Shaping a minibinder against enoyl-(acyl carrier protein) reductase

This site on bacterial enoyl-(acyl carrier protein) reductase poses a double chemical problem. A strand offers backbone groups that need hydrogen-bond partners, while the helix beside it mixes greasy side chains with polar ones. A binder has to fit both surfaces at once.

Target sequence: MTSNTIMPGPTLSENVYQIIDRLFPDDLPFSEKENQFMAANLPQSELQRFIRPFEIGRLVAFLSSPYATAFKGSPIRMDGGMVPTIF

Starting binder, 67 residues: QNERVFRSRIVINFGYGKADTTPPLLEAIQDLRDAYKLNGYAFDVEPDPDDDDDDDVVTLLIRTRPL

Modelled complex:
């Protein structure tokens, strides 16, 4: 049995979607609203978008596979470059 | 027959927004379960009996087994 920890960065959720959608004009696509929000509020992000839950799900699937048995007790940061460290 | 069952405990530390983020995460994992089934594996997500009530942490117990 393996046990590992995923540490995602800012992740898109229904509440986050609604907050951002309401801050910008109705005629902007959500991708533009999101990008402007990130630039103003989270400029330290290299990704400049929110992580999607399916991206976390992909990592969960890999870590649960027989191909990931070398990951034992690992902290795995997937934050889109929010933290400027190599660990 | 379950000789080839692979068990994983996955802790996801969101830091914020666990309750809002958990439903779309579980949906995405279920979609991957369907893909695994097509590749000859079952991929089961179960409640972790050691899960605590931390609002920022999701704990999943996952079993992967050949079909």
């Amino acid at each position: 049995m393996t046990s590992n920890t995923i540490m995602p960065g800012p992740t898109l959720s229904e509440n986050v979607y609604q907050i951002i959608d309401r801050l910008f004009p109705d005629d902007l696509p959500f991708s533009e609203k999101e990008n402007q929000f990130m630039a103003a509020n989270l400029p330290q992000s290299e990704l400049q978008r929110f992580i999607r839950p399916f991206e976390i799900g992909r990592l969960v699937a890999f870590l649960s596979s027989p191909y990931a048995t070398a990951f034992k007790g690992s902290p795995i940061r997937m934050d889109g470059g929010m933290v400027p460290t190599i660990f | 027959q379950n000789e080839r069952v692979f068990r994983s405990r996955i802790v996801i530390n969101f830091g914020y927004g666990k309750a809002d983020t958990t439903p779309p995460l579980l949906e995405a994992i279920q979609d991957l379960r369907d893909a695994y089934k097509l590749n000859g594996y079952a991929f089961d997500v179960e409640p972790d009996p050691d899960d605590d009530d931390d609002d920022d942490v999701v704990t999943l117990l996952i079993r992967t087994r050949p079909l």

All conclusions about binding here come from computed structures and outcomes, not from measurements. At the start, the binder's first strand pairs with target Thr2, Asn4 and Ile6, and its helix lies across target Pro53 to Ala61. Each step makes one or more substitutions in the template, meaning the best binder so far.

Q: Step 1 is p.Arg7Glu. Binder Arg7, in the first strand, touches target Met1 and pairs its backbone with Thr2. How does the variant compare with the template?

A: It is predicted to bind comparably, and the template stays. Glutamate makes the same contacts, so charge seems to matter little here.

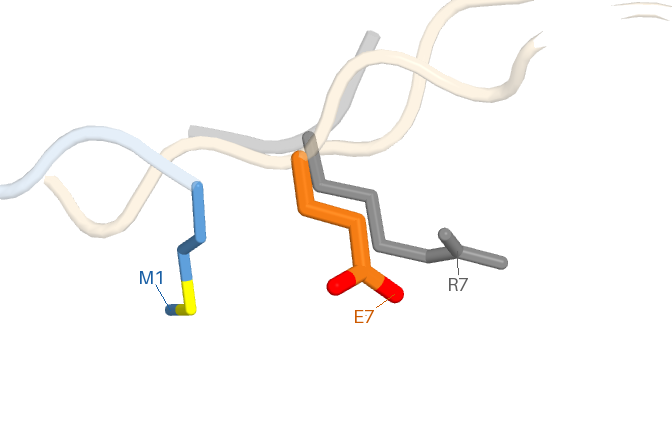
Substitution p.Arg7Glu beside target Met1, with the old side chain gray, the new one orange and the target residue blue. The close-ups each come from a single predicted structure, whose polar contacts are dashed; the text counts only contacts that most of the models share.

Q: Step 2 combines p.Tyr16Gln, p.Leu32Gln and p.Tyr41Arg. Leu32, in the binder helix, rests on target Gly57, while neither tyrosine has a steady target contact. Is there any binding penalty?

A: None; a gain is predicted, and this becomes the template. Gln32 reaches target Gly57, Arg58 and Ala61, while Gln16 and Arg41 find no steady partner. A long polar side chain may suit this partly charged patch, though its effect is not isolated.

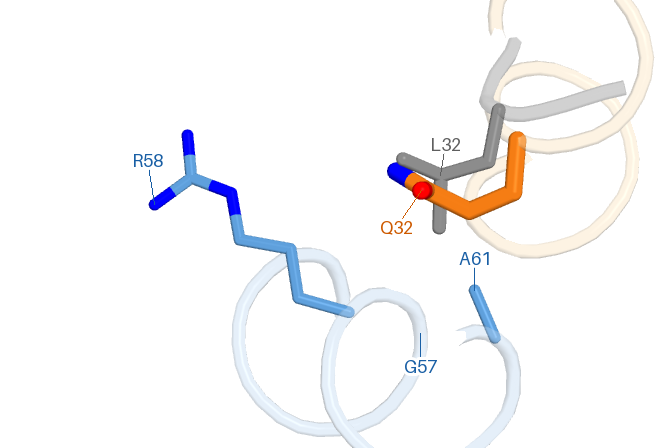
Substitution p.Leu32Gln with target Gly57, Arg58 and Ala61.

Q: Step 3 is p.Thr64Val. Binder Thr64, in the third strand, touches target Ser64 and hydrogen-bonds to its backbone. Is this affinity-enhancing, affinity-reducing or affinity-neutral?

A: Affinity-reducing in the model, so it is dropped. Valine has a similar shape and still touches Ser64, which points to the missing hydroxyl and its hydrogen bond as the cost.

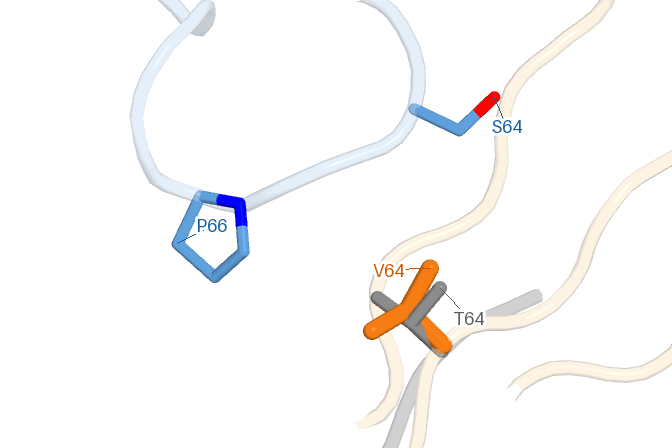
Substitution p.Thr64Val near target Ser64 and Pro66.

Q: Step 4 is p.Arg9Thr. Binder Arg9, in the first strand, pairs with the backbone of target Thr2 and Asn4 and lies against Ser3. How does binding change?

A: Predicted binding erodes, and Arg9 stays. Threonine keeps all these contacts, so they do not explain the loss.

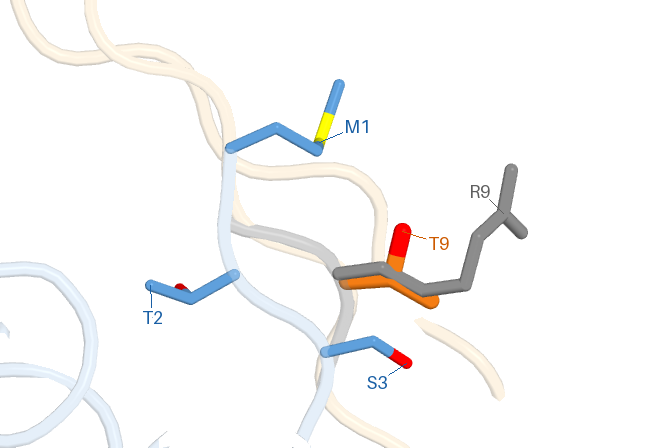
Substitution p.Arg9Thr alongside target Met1, Thr2 and Ser3.

Q: Step 5 is p.Gln32Thr, at the helix position touching target Gly57, Arg58 and Ala61. Does it bring stronger binding?

A: No, computed binding weakens, and Gln32 stays. Threonine has the same neighbours, leaving the cause unclear, although side chains that branch close to the backbone generally suit helices less well.

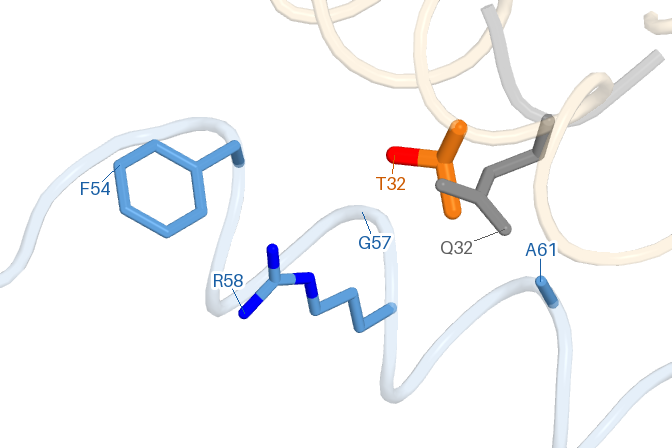
Substitution p.Gln32Thr with target Phe54, Gly57, Arg58 and Ala61.

Q: Step 6 combines p.Ile10Val, p.Gln32Ala and p.Tyr36Val. Binder Ile10, in the first strand, meets target Ile6 and Val60. Gln32 spans target Gly57, Arg58 and Ala61, and Tyr36, further along the binder helix, touches Ala61 and hydrogen-bonds to its backbone. Is binding preserved, improved or reduced?

A: Reduced, by prediction, so the template stands. Val10 keeps its partners, but Ala32 reaches only Arg58 and Val36 loses the hydrogen bond. Shortening all three probably loosens the fit.

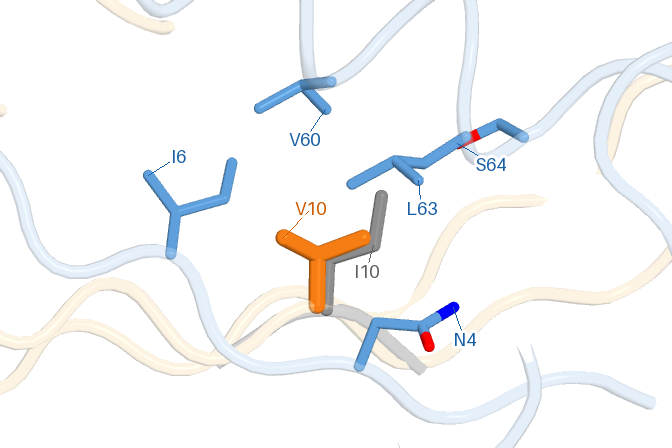
Substitution p.Ile10Val among target Ile6, Val60 and Leu63.

Q: Step 7 combines p.Ser8Asn, p.Ile12Val and p.Leu25Tyr. Binder Ser8, in the first strand, hydrogen-bonds to target Thr2 and touches Ser64. Loop residue Ile12 meets target Ile6, Pro8 and Ile56, and helix residue Leu25 also meets Ile56. How does the variant compare with the template?

A: It is predicted to bind far worse and is discarded. No reliable bound arrangement emerges. Crowding by the larger asparagine or tyrosine is possible, but there are no contacts to confirm it.

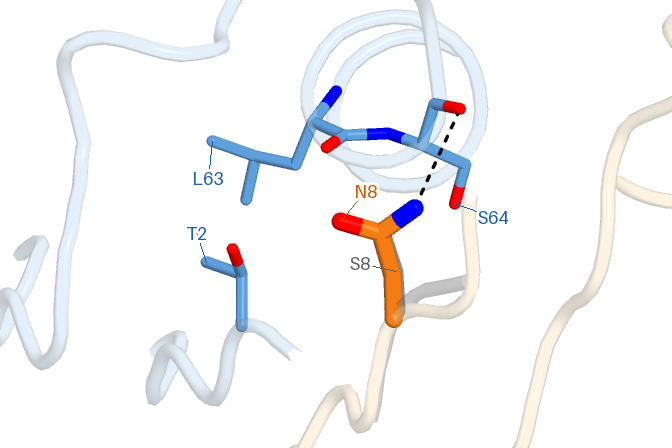
Substitution p.Ser8Asn near target Thr2, Leu63 and Ser64.

Q: Step 8 combines p.Phe6Met, p.Ile12Val and p.Pro24Leu. Binder Phe6, in the first strand, touches target Pro66 and Thr69; Ile12 meets target Ile6, Pro8 and Ile56; helix residue Pro24 meets target Pro53. Is there any binding penalty?

A: None is predicted, and no bonus either, so the template stays. Met6 touches target Ser65 and Pro66, Val12 keeps only Pro8, and Leu24 adds target Ser13. Tolerance of Val12 here suggests that the other substitutions drove the loss in step 7.

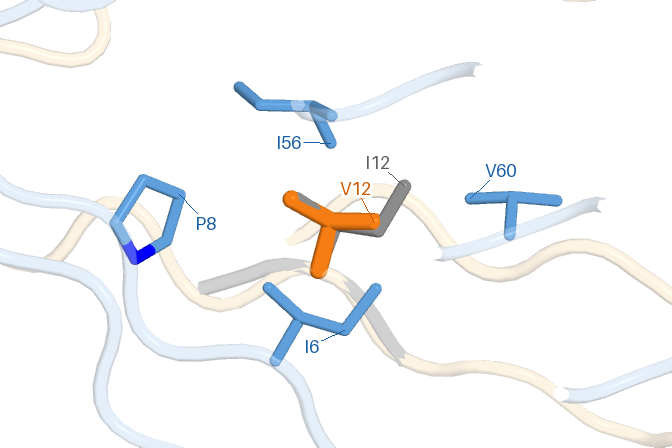
Substitution p.Ile12Val among target Ile6, Pro8, Ile56 and Val60.

Q: Step 9 is p.Asp20Ser. Asp20, early in the binder helix, hydrogen-bonds to target Asn15. Does this enhance affinity, reduce it or leave it alone?

A: It reduces predicted affinity and is dropped. Serine only grazes target Ser13 and Asn15, and binder Tyr36 loses its hydrogen bond too. Aspartate's reach and charge may help position the helix.

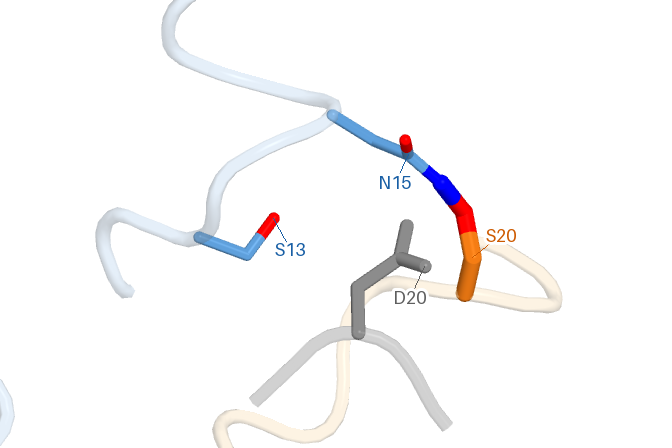
Substitution p.Asp20Ser beside target Ser13 and Asn15.

Q: Step 10 is p.Ile29Val. Ile29, in the binder helix, sits against target Val60. Does stronger binding result?

A: Yes, in the prediction, and this becomes the template. Valine still meets Val60, while binder Ala28 leaves target Phe54. The contacts do not explain the gain; perhaps the smaller side chain fits more easily.

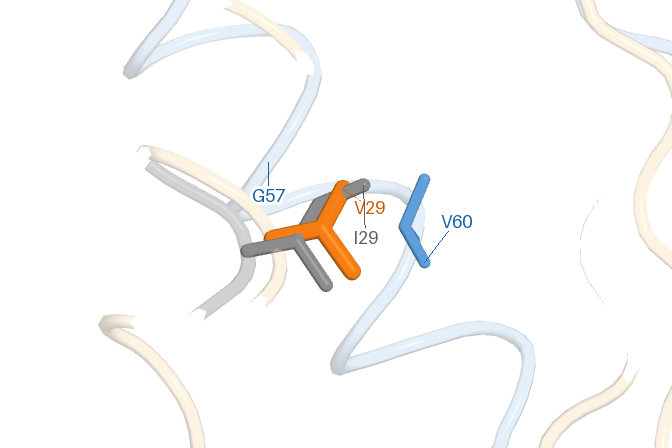
Substitution p.Ile29Val with target Gly57 and Val60.

Q: Step 11 is p.Asp20Phe. Binder Asp20 now touches target Ser13 and hydrogen-bonds to Asn15. Is binding preserved, improved or reduced?

A: Modelled binding is reduced, and Asp20 stays. The ring finds target Val16 and Phe50, but binder Pro24 leaves target Pro53. As with serine, the bond to Asn15 disappears, and new greasy contacts apparently cannot compensate.

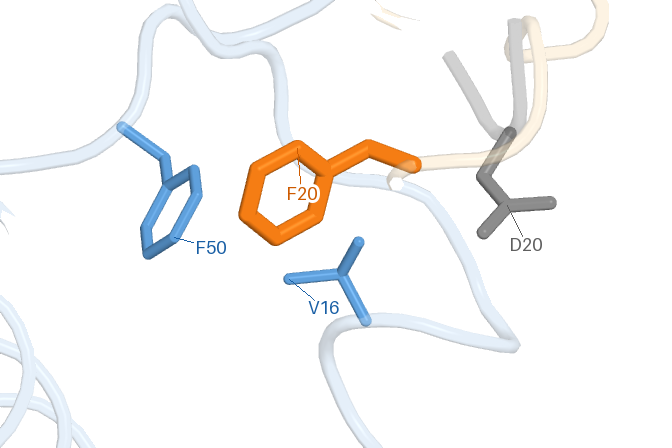
Substitution p.Asp20Phe near target Val16 and Phe50, with the old binder overlaid on the new pose.

Q: Step 12 is p.Leu60Glu. Binder Leu60, in the third strand, touches target Val60. How does the variant compare with the template?

A: Its predicted binding is far worse, and it is discarded. The binder cannot be placed on the target with confidence. Burying a charge in greasy surroundings probably disrupts the interface or the binder's own fold.

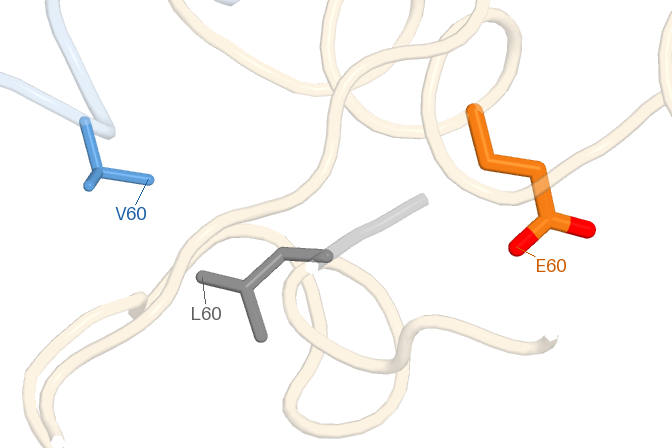
Substitution p.Leu60Glu near target Val60, with the variant overlaid on the earlier pose.

Q: Step 13 combines p.Thr21Leu, p.Tyr36Phe and p.Ile62Val. In the binder helix, Thr21 touches target Thr11, and Tyr36 hydrogen-bonds to the backbone of target Ala61 and Ser65. Third-strand Ile62 meets target Ser64. Is there any binding penalty?

A: Yes, a predicted penalty, so the template stands. Leu21 adds target Ser13, Val62 keeps Ser64, and Phe36 touches Ala61 and Ser65 without hydrogen bonds. The missing hydroxyl may matter in this pose, but it is not tested alone.

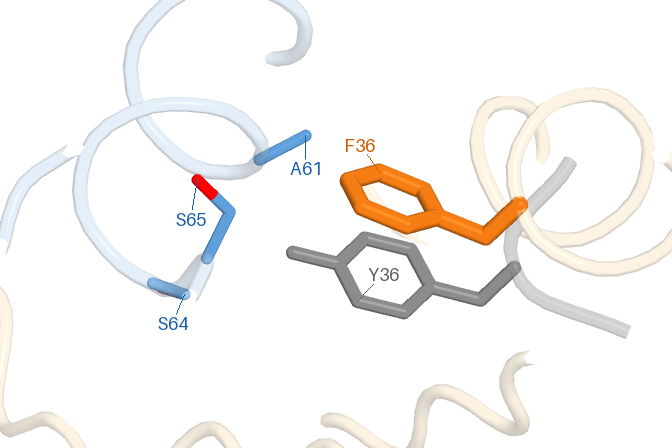
Substitution p.Tyr36Phe with target Ala61, Ser64 and Ser65.

Q: Step 14 combines p.Pro24Gly, p.Leu25Ile and p.Ala28Ser in the binder helix. Pro24 and Ala28 touch target Pro53, and Leu25 touches target Ile56. Is the set affinity-enhancing, affinity-reducing or affinity-neutral?

A: Strongly affinity-reducing in the model, and it is dropped. Gly24 only brushes Pro53, although Ile25 meets Pro53 and Ile56, and Ser28 hydrogen-bonds to the backbone of target Phe54. A less stable helix and poorer cover of Pro53 may outweigh the additions.

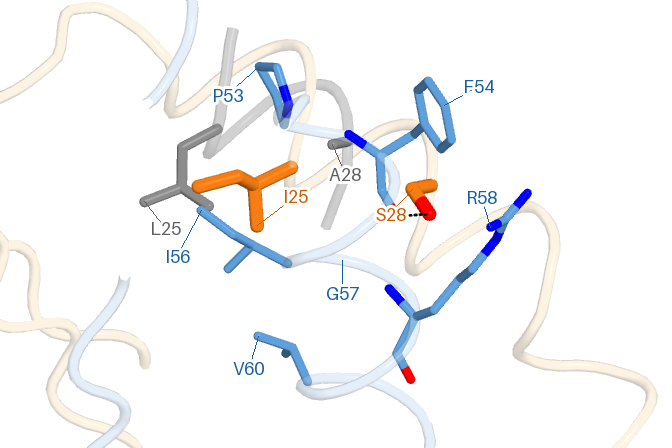
Substitutions p.Ala28Ser and p.Leu25Ile facing target Pro53, Phe54, Ile56 and Gly57.

Q: Step 15 combines p.Asn13Pro, p.Thr21Leu and p.Ile62Val. Binder loop residue Asn13 pairs its backbone with target Ile6, Thr21 touches target Thr11, and Ile62 touches target Ser64. How does binding change?

A: Predicted binding gets a boost, and this becomes the template. Leu21 and Val62 keep those partners, but the pose shifts. Pro13 lies against target Pro8, Gly9 and Pro10, and binder Val5 now pairs with target Thr2. Proline has no backbone hydrogen to donate, which may encourage the strands to realign. Leu21 and Val62 also appear in step 13, so proline is a plausible driver, though it is never tried alone.

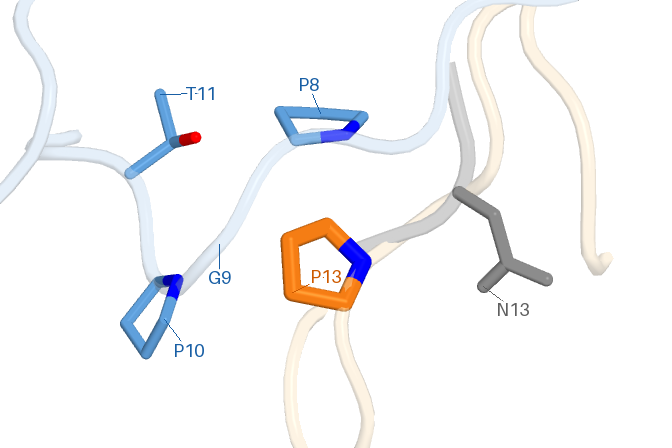
Substitution p.Asn13Pro beside target Pro8, Gly9, Pro10 and Thr11, with the old binder overlaid on the new pose.

Q: Step 16 combines p.Pro23Gly, p.Tyr36Phe and p.Asp56Gly. Binder Tyr36 now touches target Ser64 and Ser65 and hydrogen-bonds to the Ser64 backbone. Binder Pro23 and Asp56 have no steady target contact. Does stronger binding result?

A: Yes, computed binding strengthens, and all three enter the template. Phe36 rests on target Ala61, Ser64 and Ser65, binder Asn39 gains target Pro66, and neither glycine makes steady contact. The contrast with step 13 suggests that the shifted pose needs the hydroxyl less, or that the glycines compensate indirectly.

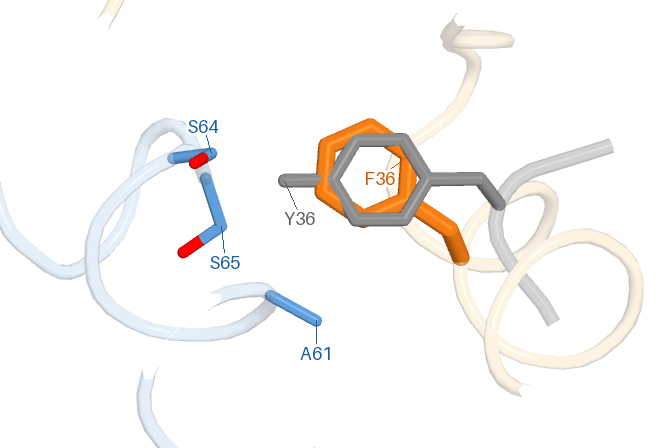
Substitution p.Tyr36Phe beside target Ala61, Ser64 and Ser65.

Q: Step 17 combines p.Ile10Trp, p.Pro13Gln and p.Val62Gln. Binder Ile10 meets target Ile6, Pro8 and Ile56; Pro13 covers target Pro8 to Pro10; Val62 touches target Ser64. Is binding preserved, improved or reduced?

A: Greatly reduced, by prediction, so the template stays. Trp10 meets target Asn4, Ile6, Val60 and Leu63, Gln13 pairs with target Ile6, and Gln62 hydrogen-bonds to Ser64. Binder Val5 lets go. The strand appears to slide back toward its original alignment, perhaps through losing proline, adding a bulky ring, or both.

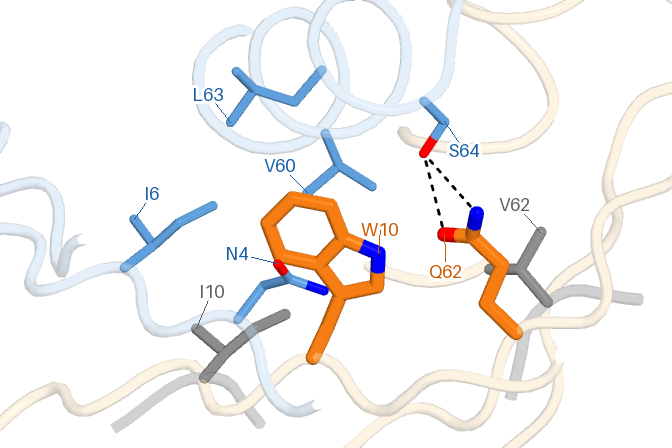
Substitutions p.Ile10Trp and p.Val62Gln near target Ile6, Val60 and Ser64, with the old binder overlaid on the new pose.

Q: Step 18 combines p.Val5Tyr, p.Phe6His and p.Arg7Asn in the first strand. Binder Val5 touches target Met1 and pairs with Thr2; Phe6 touches target Thr2 and Ser64; Arg7 touches target Met1 and Ser3 and pairs with Thr2 and Asn4. How does the variant compare with the template?

A: It is expected to bind far worse and is discarded. The pose shifts: Tyr5 has no steady contact, His6 only skims Ser64, and Asn7 keeps just Met1 and Thr2. Together, the original side chains probably help hold the strands in alignment.

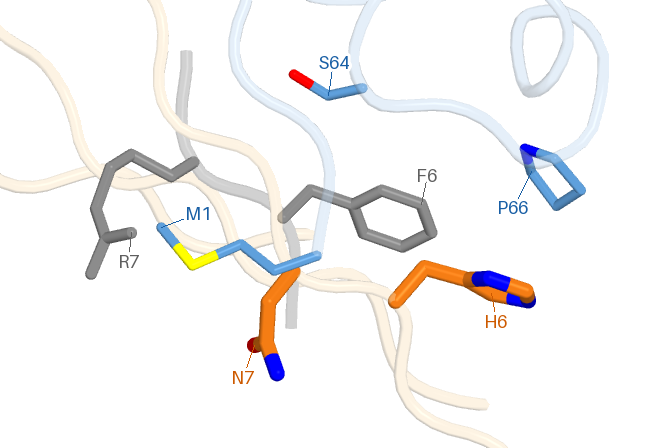
Substitutions p.Arg7Asn and p.Phe6His near target Met1, Ser64 and Pro66, with the old binder overlaid on the new pose.

Q: Step 19 combines p.Val11Met, p.Leu25Phe and p.Phe36His. Binder strand residue Val11 pairs with target Ile6 and touches Met7; Leu25 meets target Pro53 and Ile56; Phe36 covers target Ala61, Ser64 and Ser65. Is there any binding penalty?

A: Yes, a penalty is predicted, and the template stands. Met11 adds target Thr5 and Phe25 adds target Thr11, but His36 keeps only Ala61, and binder Ile10 leaves target Ile6. Extra bulk and a smaller, more polar ring at position 36 may each contribute.

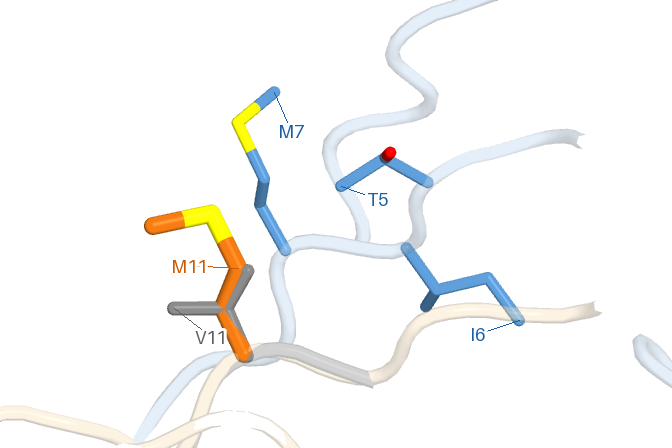
Substitution p.Val11Met alongside target Thr5, Ile6 and Met7.

The best design overall is the template from step 16, predicted to bind far better than the start, with a confidently modelled interface. It carries p.Asn13Pro, p.Tyr16Gln, p.Thr21Leu, p.Pro23Gly, p.Ile29Val, p.Leu32Gln, p.Tyr36Phe, p.Tyr41Arg, p.Asp56Gly and p.Ile62Val.

Final binder: QNERVFRSRIVIPFGQGKADLTGPLLEAVQDQRDAFKLNGRAFDVEPDPDDDDDDGVVTLLVRTRPL

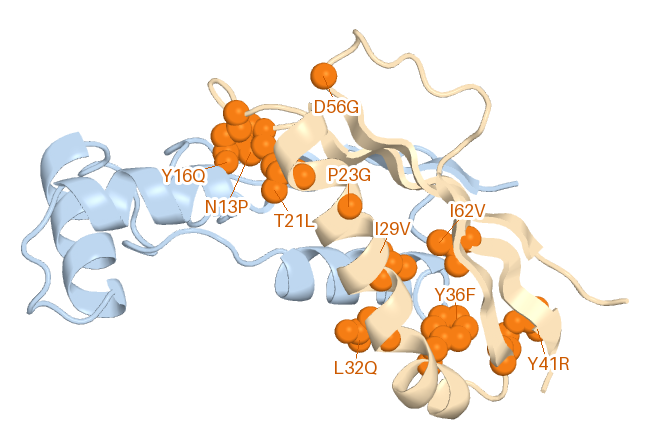
The whole final complex, with the target pale blue, the binder pale orange and side chains that differ from the start as orange spheres.

The predictions favor a binder strand that pairs with target Thr2, Asn4 and Ile6 through the backbone of positions 5, 7, 9 and 11. In the favored pose, binder Phe6 lies against target Ser64, Ile10 fills the greasy patch at target Ile6, Pro8 and Ile56, and Pro13 meets the target loop just beyond.

Along the binder helix, they favor aspartate at 20 over serine or phenylalanine, leucine at 25 against target Pro53 and Ile56, compact valine at 29 against Val60, long polar glutamine at 32 beside Arg58, and tyrosine or, in the shifted pose, phenylalanine at 36 over Ala61. Single substitutions made before the shift also support binder Arg9, a greasy Leu60 and the hydroxyl of Thr64.

The predictions argue against an acidic side chain at binder position 60. With less certainty, since these substitutions come in groups, they also argue against bulky rings at 10 or 25, replacing positions 5 to 7 together, and helix-weakening residues across 24, 25 and 28, even when new contacts appear.